The target was a barstar (barnase inhibitor) domain-containing protein from Enterococcaceae, possibly one domain of it.

Target sequence: MKNQIKRISLQEESKIKSELRIEGYFVTEINATALTDDKTYLAEMKRAFEYNGNIENFNWLDDVMTDLYWLKNDKGYILFINNAQSIVYPYPENAPNNFSRVLFWMEFWEEEVENVVMGGKKKKFDVYLVY

Starting nanobody, numbered sequentially along the chain: QVQLVESGGGLVQAGGSLRLSCAASGFNFSRIDAHWYRQAPGKEREWVAAIDAERDTTHYADSVKGRFTISRDNAKNTVYLQMNSLKPEDTAVYYCNVWEITDDGIINIYWGQGTQVTVSS

Predicted complex (target, then binder):
């Protein structure tokens, strides 16, 4: 299994989302233009992945994103990032941290989960950058 | 085979200039987005500048705007970072980072080995 980032057009998005939902993946989305600082980034990821607790920093967010047990999904997770040009290029001082966190979560579910979690199972974590 | 090689680092006095180069081989150069990152000792790696697949679109971190210029030469498969008005705070290892977009839209991300820049006061 190899987790991937894929660039797609807005025109393709609806069909791909529908197909992935039919296949049984957890499909969610964020709007990159809403990510204006650390606080909004944390809030958007919390909302998108349906986490009900507090997240006060990026280390805590990483713990949440490498868990996801409350989603009860055996196949995996698909994140659509709308207006993706805003997350790939810097928005204020947080841009590099924002995207490298996503890369870390993708790598965790692709490989590292089996090394660090007893009984851990690899899952898909794909990212679609919508332009 | 894919390869990124940075060069141009060195020791320079504050107020001086350096030009970094990133020679990128094994890529379709018209399909890459290029970035410069830097990492100072004991700090997280931070993004510095980007140039997308279209030559005209460049982006900069606030800390380097007006002082640094990213550019590329497609004939030489090389990305540049011109660094002017250097400050001791710019001291770091500078890394080239390339995003390759394949025909089917997959993004592959590659890192260079880094080149040291030291700015003395």
């Amino acid at each position: 299994m190899k987790n991937q980032i894929k660039r797609i057009s807005l025109q393709e998005e609806s069909k791909i989302k529908s197909e992935l939902r039919i296949e049984g993946y957890f499909v969610t989305e964020i709007n990159a233009t809403a990510l204006t600082d650390d606080k909004t980034y944390l809030a958007e990821m919390k909302r998108a992945f349906e986490y009900n607790g507090n997240i006060e920093n990026f280390n805590w967010l990483d713990d949440v994103m490498t868990d996801l047990y409350w989603l009860k999904n055996d196949k995996g997770y698909i994140l659509f990032i709308n207006n993706a040009q805003s997350i790939v290029y810097p928005y204020p001082e947080n841009a590099p941290n924002n995207f490298s966190r996503v890369l870390f979560w993708m790598e965790f579910w692709e490989e590292e989960v089996e090394n660090v979690v007893m009984g851990g199972k690899k899952k898909k974590f794909d990212v679609y950058l919508v332009y | 085979q894919v390869q990124l090689v940075e060069s141009g680092g060195g020791l320079v006095q504050a107020g001086g200039s350096l030009r970094l180069s990133c020679a990128a081989s094994g890529f379709n150069f018209s399909r890459i987005d290029a970035h410069w990152y830097r990492q100072a000792p004991g700090k997280e790696r931070e993004w510095v500048a980007a140039i997308d697949a279209e030559r005209d679109t460049t982006h900069y971190a606030d800390s380097v705007k007006g002082r640094f210029t990213i550019s590329r030469d497609n004939a030489k498969n090389t990305v540049y970072l011109q660094m002017n008005s250097l400050k001791p705070e710019d001291t770091a290892v500078y890394y080239c980072n390339v995003w390759e977009i394949t025909d089917d839209g997959i993004i592959n991300i590659y890192w260079g080995q880094g080149t040291q820049v030291t700015v003395s006061s």

All structures and binding effects described here were computed, not observed in experiments.

The first candidate changed the binder's Ile101 to Leu in CDR3, where the isoleucine lay against target Arg7. The predicted outcome, relative to the starting design, was a gain. Leucine kept that contact, while target Tyr89 gained packing from binder Trp47 and lost it from Asp52. The differently branched side chain may have fitted better along the arginine. This became the running best.

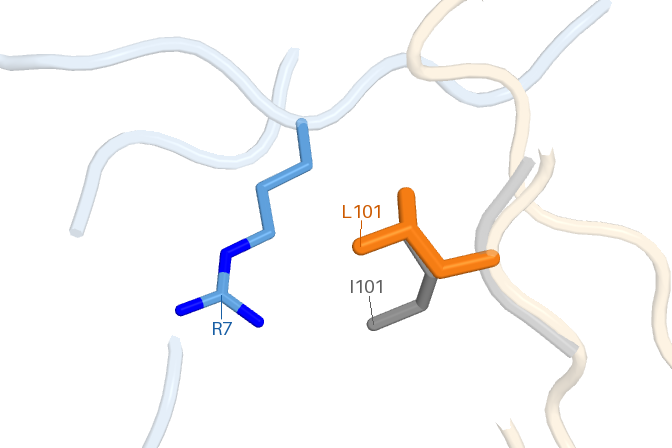
Ile101 to Leu beside target Arg7, with the old side chain in gray, the new one in orange and the target in blue. Dashes in these pictures mark polar contacts in a single prediction; the text follows the consensus of the predictions, so the two can differ.

Next came Ile106 to Arg, replacing a CDR3 residue that rested on target Gln4 and Lys6. Predicted affinity declined sharply from the running best. No reliable bound arrangement emerged, possibly because target Lys2 and Lys6 repelled the added positive charge. The change was dropped.

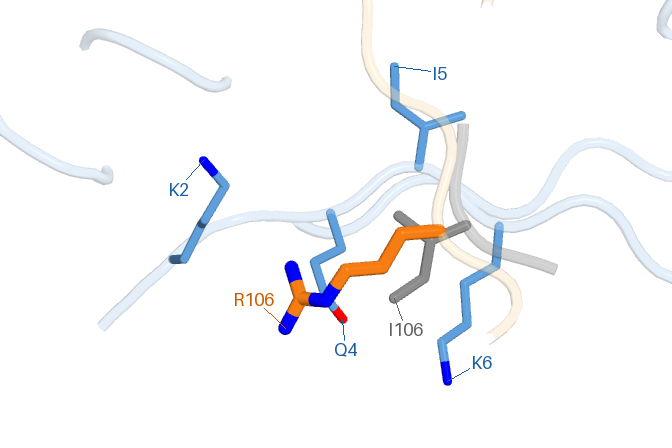
Ile106 to Arg, laid onto the earlier design's pose, with target Lys2, Gln4, Ile5 and Lys6.

Another candidate combined Ser30 to Lys and Arg31 to Ile in CDR1, where neither original residue consistently touched the target. Together they raised predicted affinity greatly. Ile31 remained out of contact, Lys30 came near the like-charged target Arg7, and binder Asp33 added packing on target Tyr89. These contacts did not explain so large a gain, and neither change was tested alone. Both entered the running best.

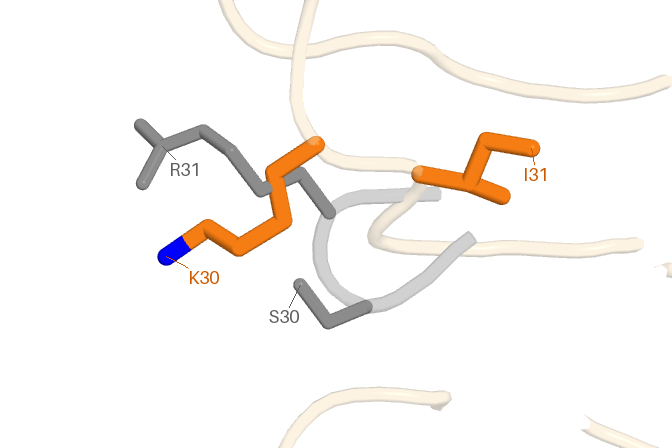
Ser30 to Lys and Arg31 to Ile, with the old binder laid onto the new pose and no target residue near enough to draw.

Asp33 to Gly, Arg55 to Ile, Trp99 to Tyr and Asn108 to His were tried together. Asp33 had hydrogen-bonded to and packed against target Tyr89, Trp99 had covered target Val88, Phe99 and Leu129, and the other two had no stable contact. Modelled binding deteriorated severely. The pose shifted, Gly33 lost Tyr89, Tyr99 lost Leu129, and binder Glu44 lost its salt bridge to target Arg101. Ile55 only grazed the target and His108 stayed clear. Shrinking two interface side chains probably contributed, and the set was discarded.

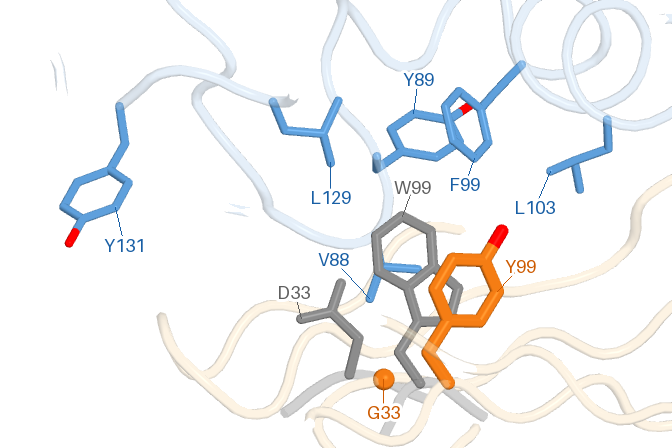
Trp99 to Tyr and Asp33 to Gly, with target residues including Val88, Tyr89, Phe99 and Leu129.

A CDR3 candidate carried Leu101 to Ile, Asp103 to Pro, Gly105 to Asp and Ile107 to Val. Leu101 and Ile107 had packed on target Arg7, Gly105 had hydrogen-bonded to its backbone, and Asp103 had no regular partner. Ile107 had also met target Ile5 through both backbone and side chain. The target was predicted to be held about equally tightly. The backbone bonds survived and Ile101 still touched Arg7. Val107 no longer did, but binder Tyr37 and Ile109 picked up target Asn97 and Phe99, respectively. Small effects may have cancelled, and the running best stood.

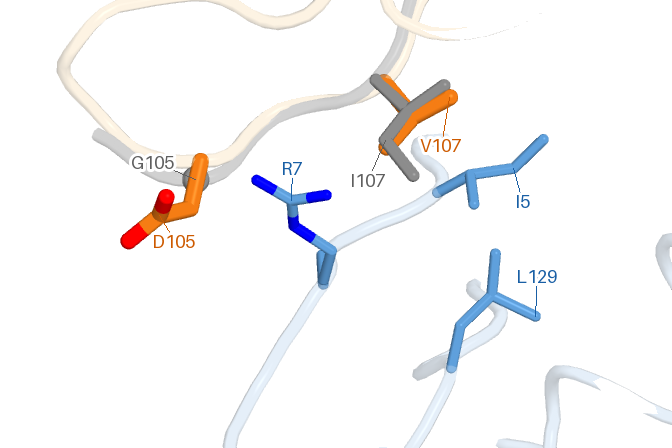
Ile107 to Val and Gly105 to Asp, with target Ile5, Arg7 and Leu129.

His59 to Tyr in CDR2, at a residue touching target Tyr89, was paired with Ile107 to Thr, at the contact with target Ile5 and Arg7. The pair markedly worsened predicted binding. Tyr59 still met Tyr89, and Thr107 kept Ile5 but lost Arg7, which binder Ile32 now touched. Valine had lost the same contact in a candidate that held level, so threonine's polarity or the bulkier Tyr59 seemed likelier causes. Neither was kept.

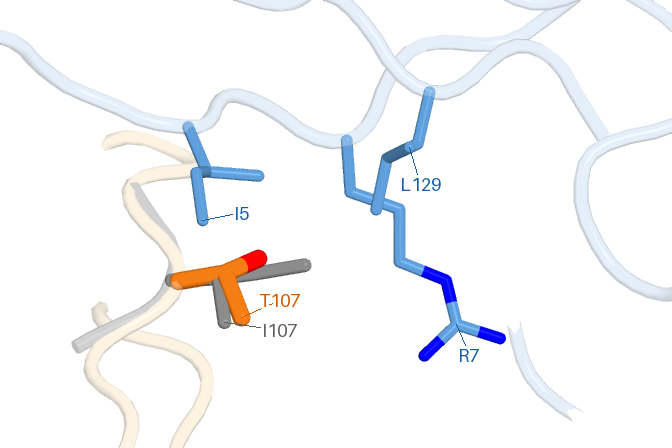
Ile107 to Thr, with target Ile5, Arg7 and Leu129.

Asp103 to Glu lengthened a CDR3 side chain that had no lasting target contact. Against the running best, the computed result was a loss. Glu103 also stayed off the target, while binder Asp52 gained packing on target Tyr89 and Ile109 on target Phe99. The contacts offered no explanation, and aspartate was retained.

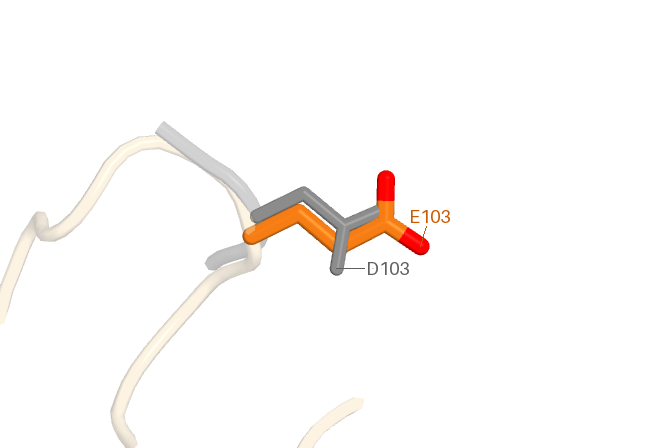
Asp103 to Glu, with no target residue close enough to draw.

The next candidate joined Asp33 to Ser, Asp52 to Arg, Gly105 to Ser and Ile106 to Val. Asp33 had bonded to target Tyr89 and Asp52 had brushed it; Gly105 had paired with the backbone of target Arg7, and Ile106 had lain on target Gln4 and Lys6. Expected affinity fell far below the running best. Ser105 and Val106 preserved their contacts and Arg52 packed on Tyr89, but Ser33 let go. Arg7 also lost a salt bridge from binder Glu54 and packing from Ile107. Removing acids and adding a base plausibly suited this arginine poorly. The set was rejected.

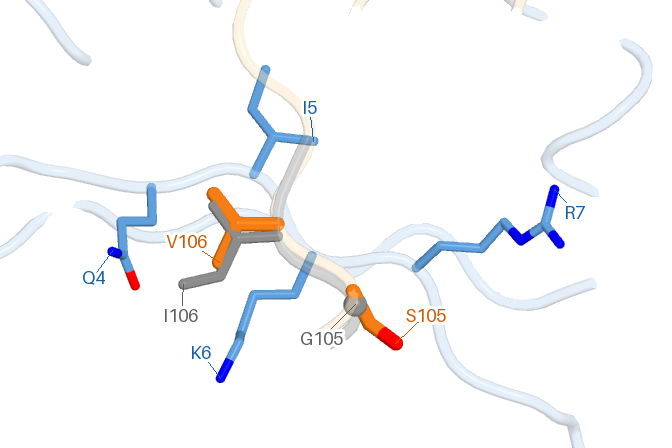
Ile106 to Val and Gly105 to Ser, with target Gln4, Ile5, Lys6 and Arg7.

Ala50 to Arg, Asp52 to Glu, Leu101 to Phe and Gly105 to Ser followed. Ala50 had sat against target Tyr89, with Asp52 just in reach of it, while Leu101 and Gly105 had engaged target Arg7. The combination lowered predicted affinity steeply. No dependable pose was found. Every replacement was larger, so crowding was a possible cause, particularly with arginine in alanine's place. None was carried forward.

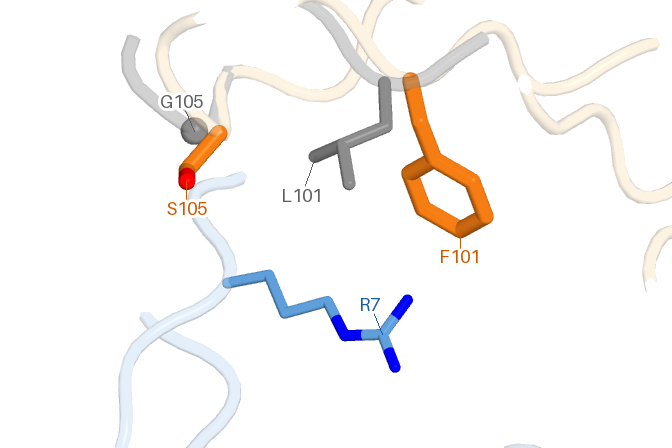
Gly105 to Ser and Leu101 to Phe, with target Arg7.

Asp52 to Tyr, at the light contact with target Tyr89, came with Ile107 to Glu, at the residue lying over target Ile5 and Arg7. Modelled binding became much weaker. The complex could not be placed with confidence. A charge against the nonpolar Ile5 may have been costly, though the added ring at 52 could also have interfered. The running best was unchanged.

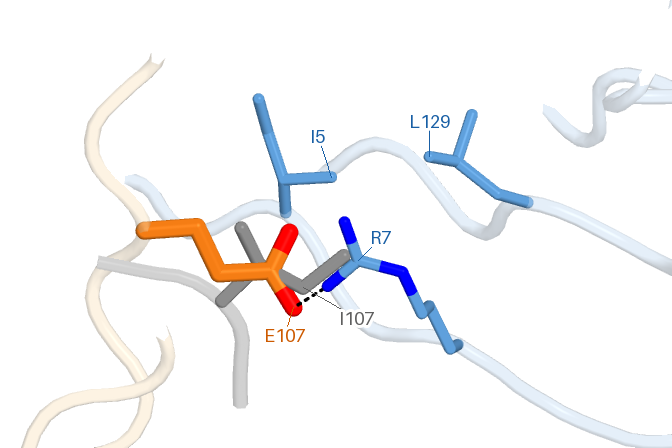
Ile107 to Glu, with target Ile5, Arg7 and Leu129.

A further candidate combined Ala53 to Leu, Leu101 to Ile, Gly105 to Asp and Ile109 to Val. Ala53, in CDR2, had no settled contact, Leu101 and Gly105 had met target Arg7, and Ile109 had touched target Ile5 and Leu103. With these changes, the target was predicted to be held more tightly. Leu53 stayed out of contact, Ile101 and Asp105 kept Arg7 although binder Ile107 lost it, and Val109 retained only Leu103. In the framework, Tyr37 and Trp111 gained target Ser100, and Trp111 also reached Leu103. The smaller valine may have let the framework settle closer, but no single change could be credited. All four entered the running best.

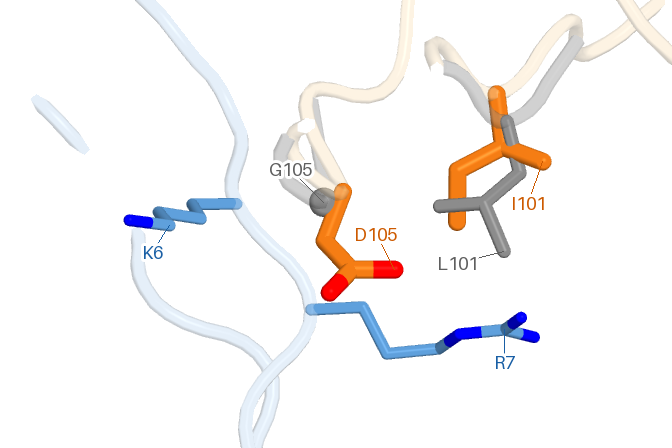
Gly105 to Asp and Leu101 to Ile, with target Lys6 and Arg7.

Ile106 to Phe replaced a side chain that now rested only on target Gln4. It left predicted binding essentially alone. The ring reached target Lys6 as well as Gln4, suggesting room for a larger nonpolar group but little reward for it. Isoleucine stayed.

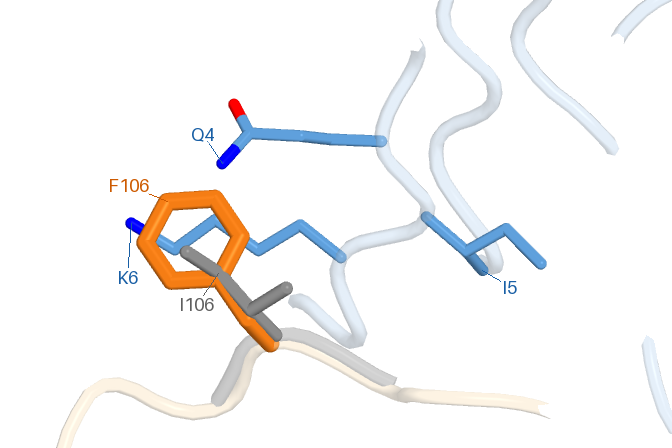
Ile106 to Phe, with target Gln4, Ile5 and Lys6.

Asp33 to Ser, Asp104 to Glu, Asp105 to Glu and Ile107 to Val were then combined. Asp33 had held target Tyr89, Asp104 had skimmed target Lys6, and Asp105 and Ile107 had paired with the backbones of target Arg7 and Ile5. The predicted outcome was a large loss against the running best. Glu104 and Val107 kept their contacts, and Glu105 even added a salt bridge to Arg7. However, Ser33 and binder His35 both left Tyr89, with His35 bonding to the backbone of target Val88. The weakened hold on Tyr89 may have outweighed the new bridge, and the set was dropped.

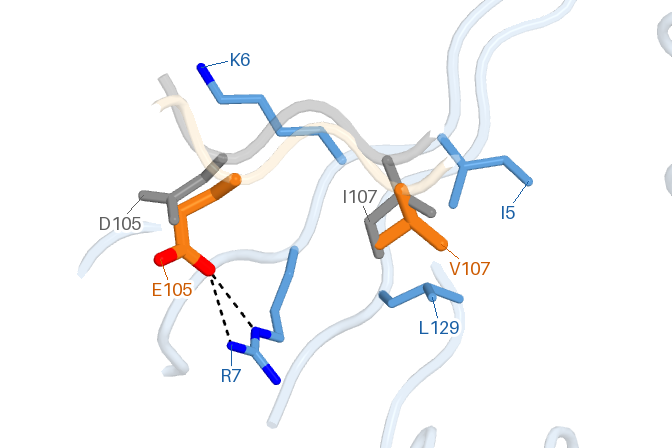
Ile107 to Val and Asp105 to Glu, with target Ile5, Lys6, Arg7 and Leu129.

Another candidate made the changes Asp33 to Glu, Glu54 to Ile, Ile106 to Glu and Val109 to His. The original residues had engaged target Tyr89, Arg7, Gln4 and Leu103, respectively. Computed affinity declined from the running best. The nanobody took a different pose, with Glu33 salt-bridged to Arg7, Ile54 on target Tyr91, His109 bonded to the backbone of target Gln85, and Glu106 out of contact. The new interactions apparently failed to replace the old, and none of the changes was kept.

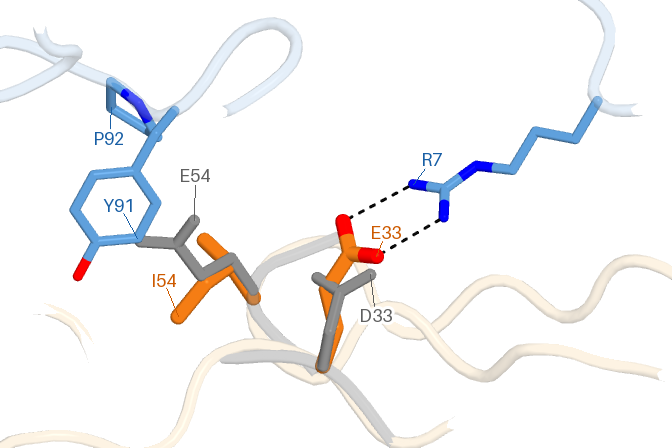
Asp33 to Glu and Glu54 to Ile, with the old binder laid onto the new pose and target Arg7, Tyr91 and Pro92 drawn.

Asp103 to Pro was tested alone, at the CDR3 position with no consistent target partner. It kept predicted affinity about the same. Proline made no stable contact either, so the loop seemed to tolerate its rigidity without benefiting. The running best stood.

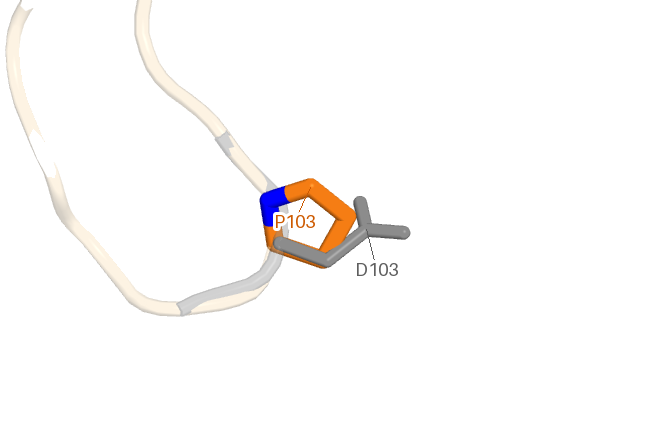
Asp103 to Pro, with no target residue within drawing range.

Ile106 to Gln and Val109 to Glu replaced the nonpolar residues on target Gln4 and Leu103. Predicted binding deteriorated greatly. Gln106 gained a hydrogen bond to Gln4 and Glu109 still touched Leu103, but binder Trp111 lost both Leu103 and target Ser100. A charge beside the leucine was a plausible cause, though the changes were not separated. Both were discarded.

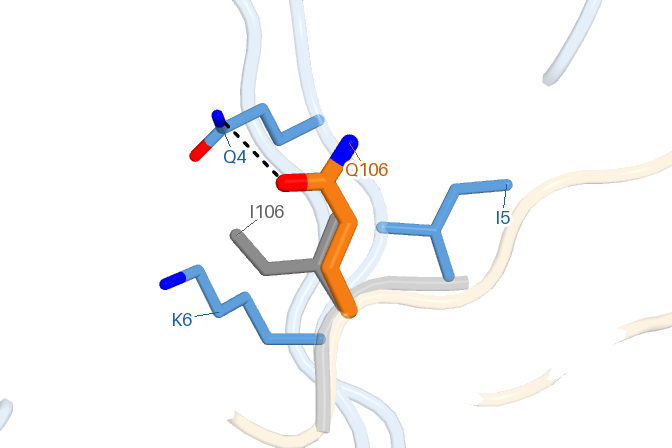
Ile106 to Gln, with target Gln4, Ile5 and Lys6.

The best design overall carried Ser30 to Lys, Arg31 to Ile, Ala53 to Leu, Gly105 to Asp and Ile109 to Val, with position 101 back at isoleucine. It had a confidently modelled interface and was predicted to bind far better than the start.

Final sequence: QVQLVESGGGLVQAGGSLRLSCAASGFNFKIIDAHWYRQAPGKEREWVAAIDLERDTTHYADSVKGRFTISRDNAKNTVYLQMNSLKPEDTAVYYCNVWEITDDDIINVYWGQGTQVTVSS

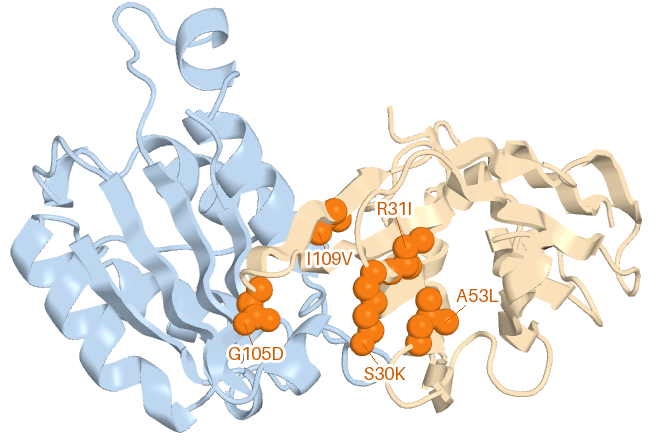
The final complex, with the target in pale blue, the binder in pale orange and side chains that differ from the start as orange spheres.

The predictions favored a binder that surrounded target Tyr89, with Asp33 and Asp52 hydrogen-bonding to it and His35, Ala50 and His59 packing around it. Every candidate that replaced Asp33 fared worse, although always alongside other changes. They also favored CDR3 pairing with the target's strand through the backbone at 105 and 107, supported by nonpolar side chains: Ile or Leu at 101 on target Arg7, Ile or Phe at 106 on target Gln4, and Ile or perhaps Val at 107 on target Ile5.

Elsewhere, the favored design placed Trp99 over target Val88, Phe99 and Leu129, Val109 and Trp111 on target Leu103, and Trp47 on target Pro90. Glu54 and Glu44 supplied negative charges for target Arg7 and Arg101. The clearest changes to avoid were arginine at 106 and, less severely, glutamate at 103. Evidence from combined changes also argued against polar or charged residues at 107 and 109 and bulky ones at 50 and 52. An extra salt bridge or hydrogen bond did not rescue predicted binding when established packing was lost.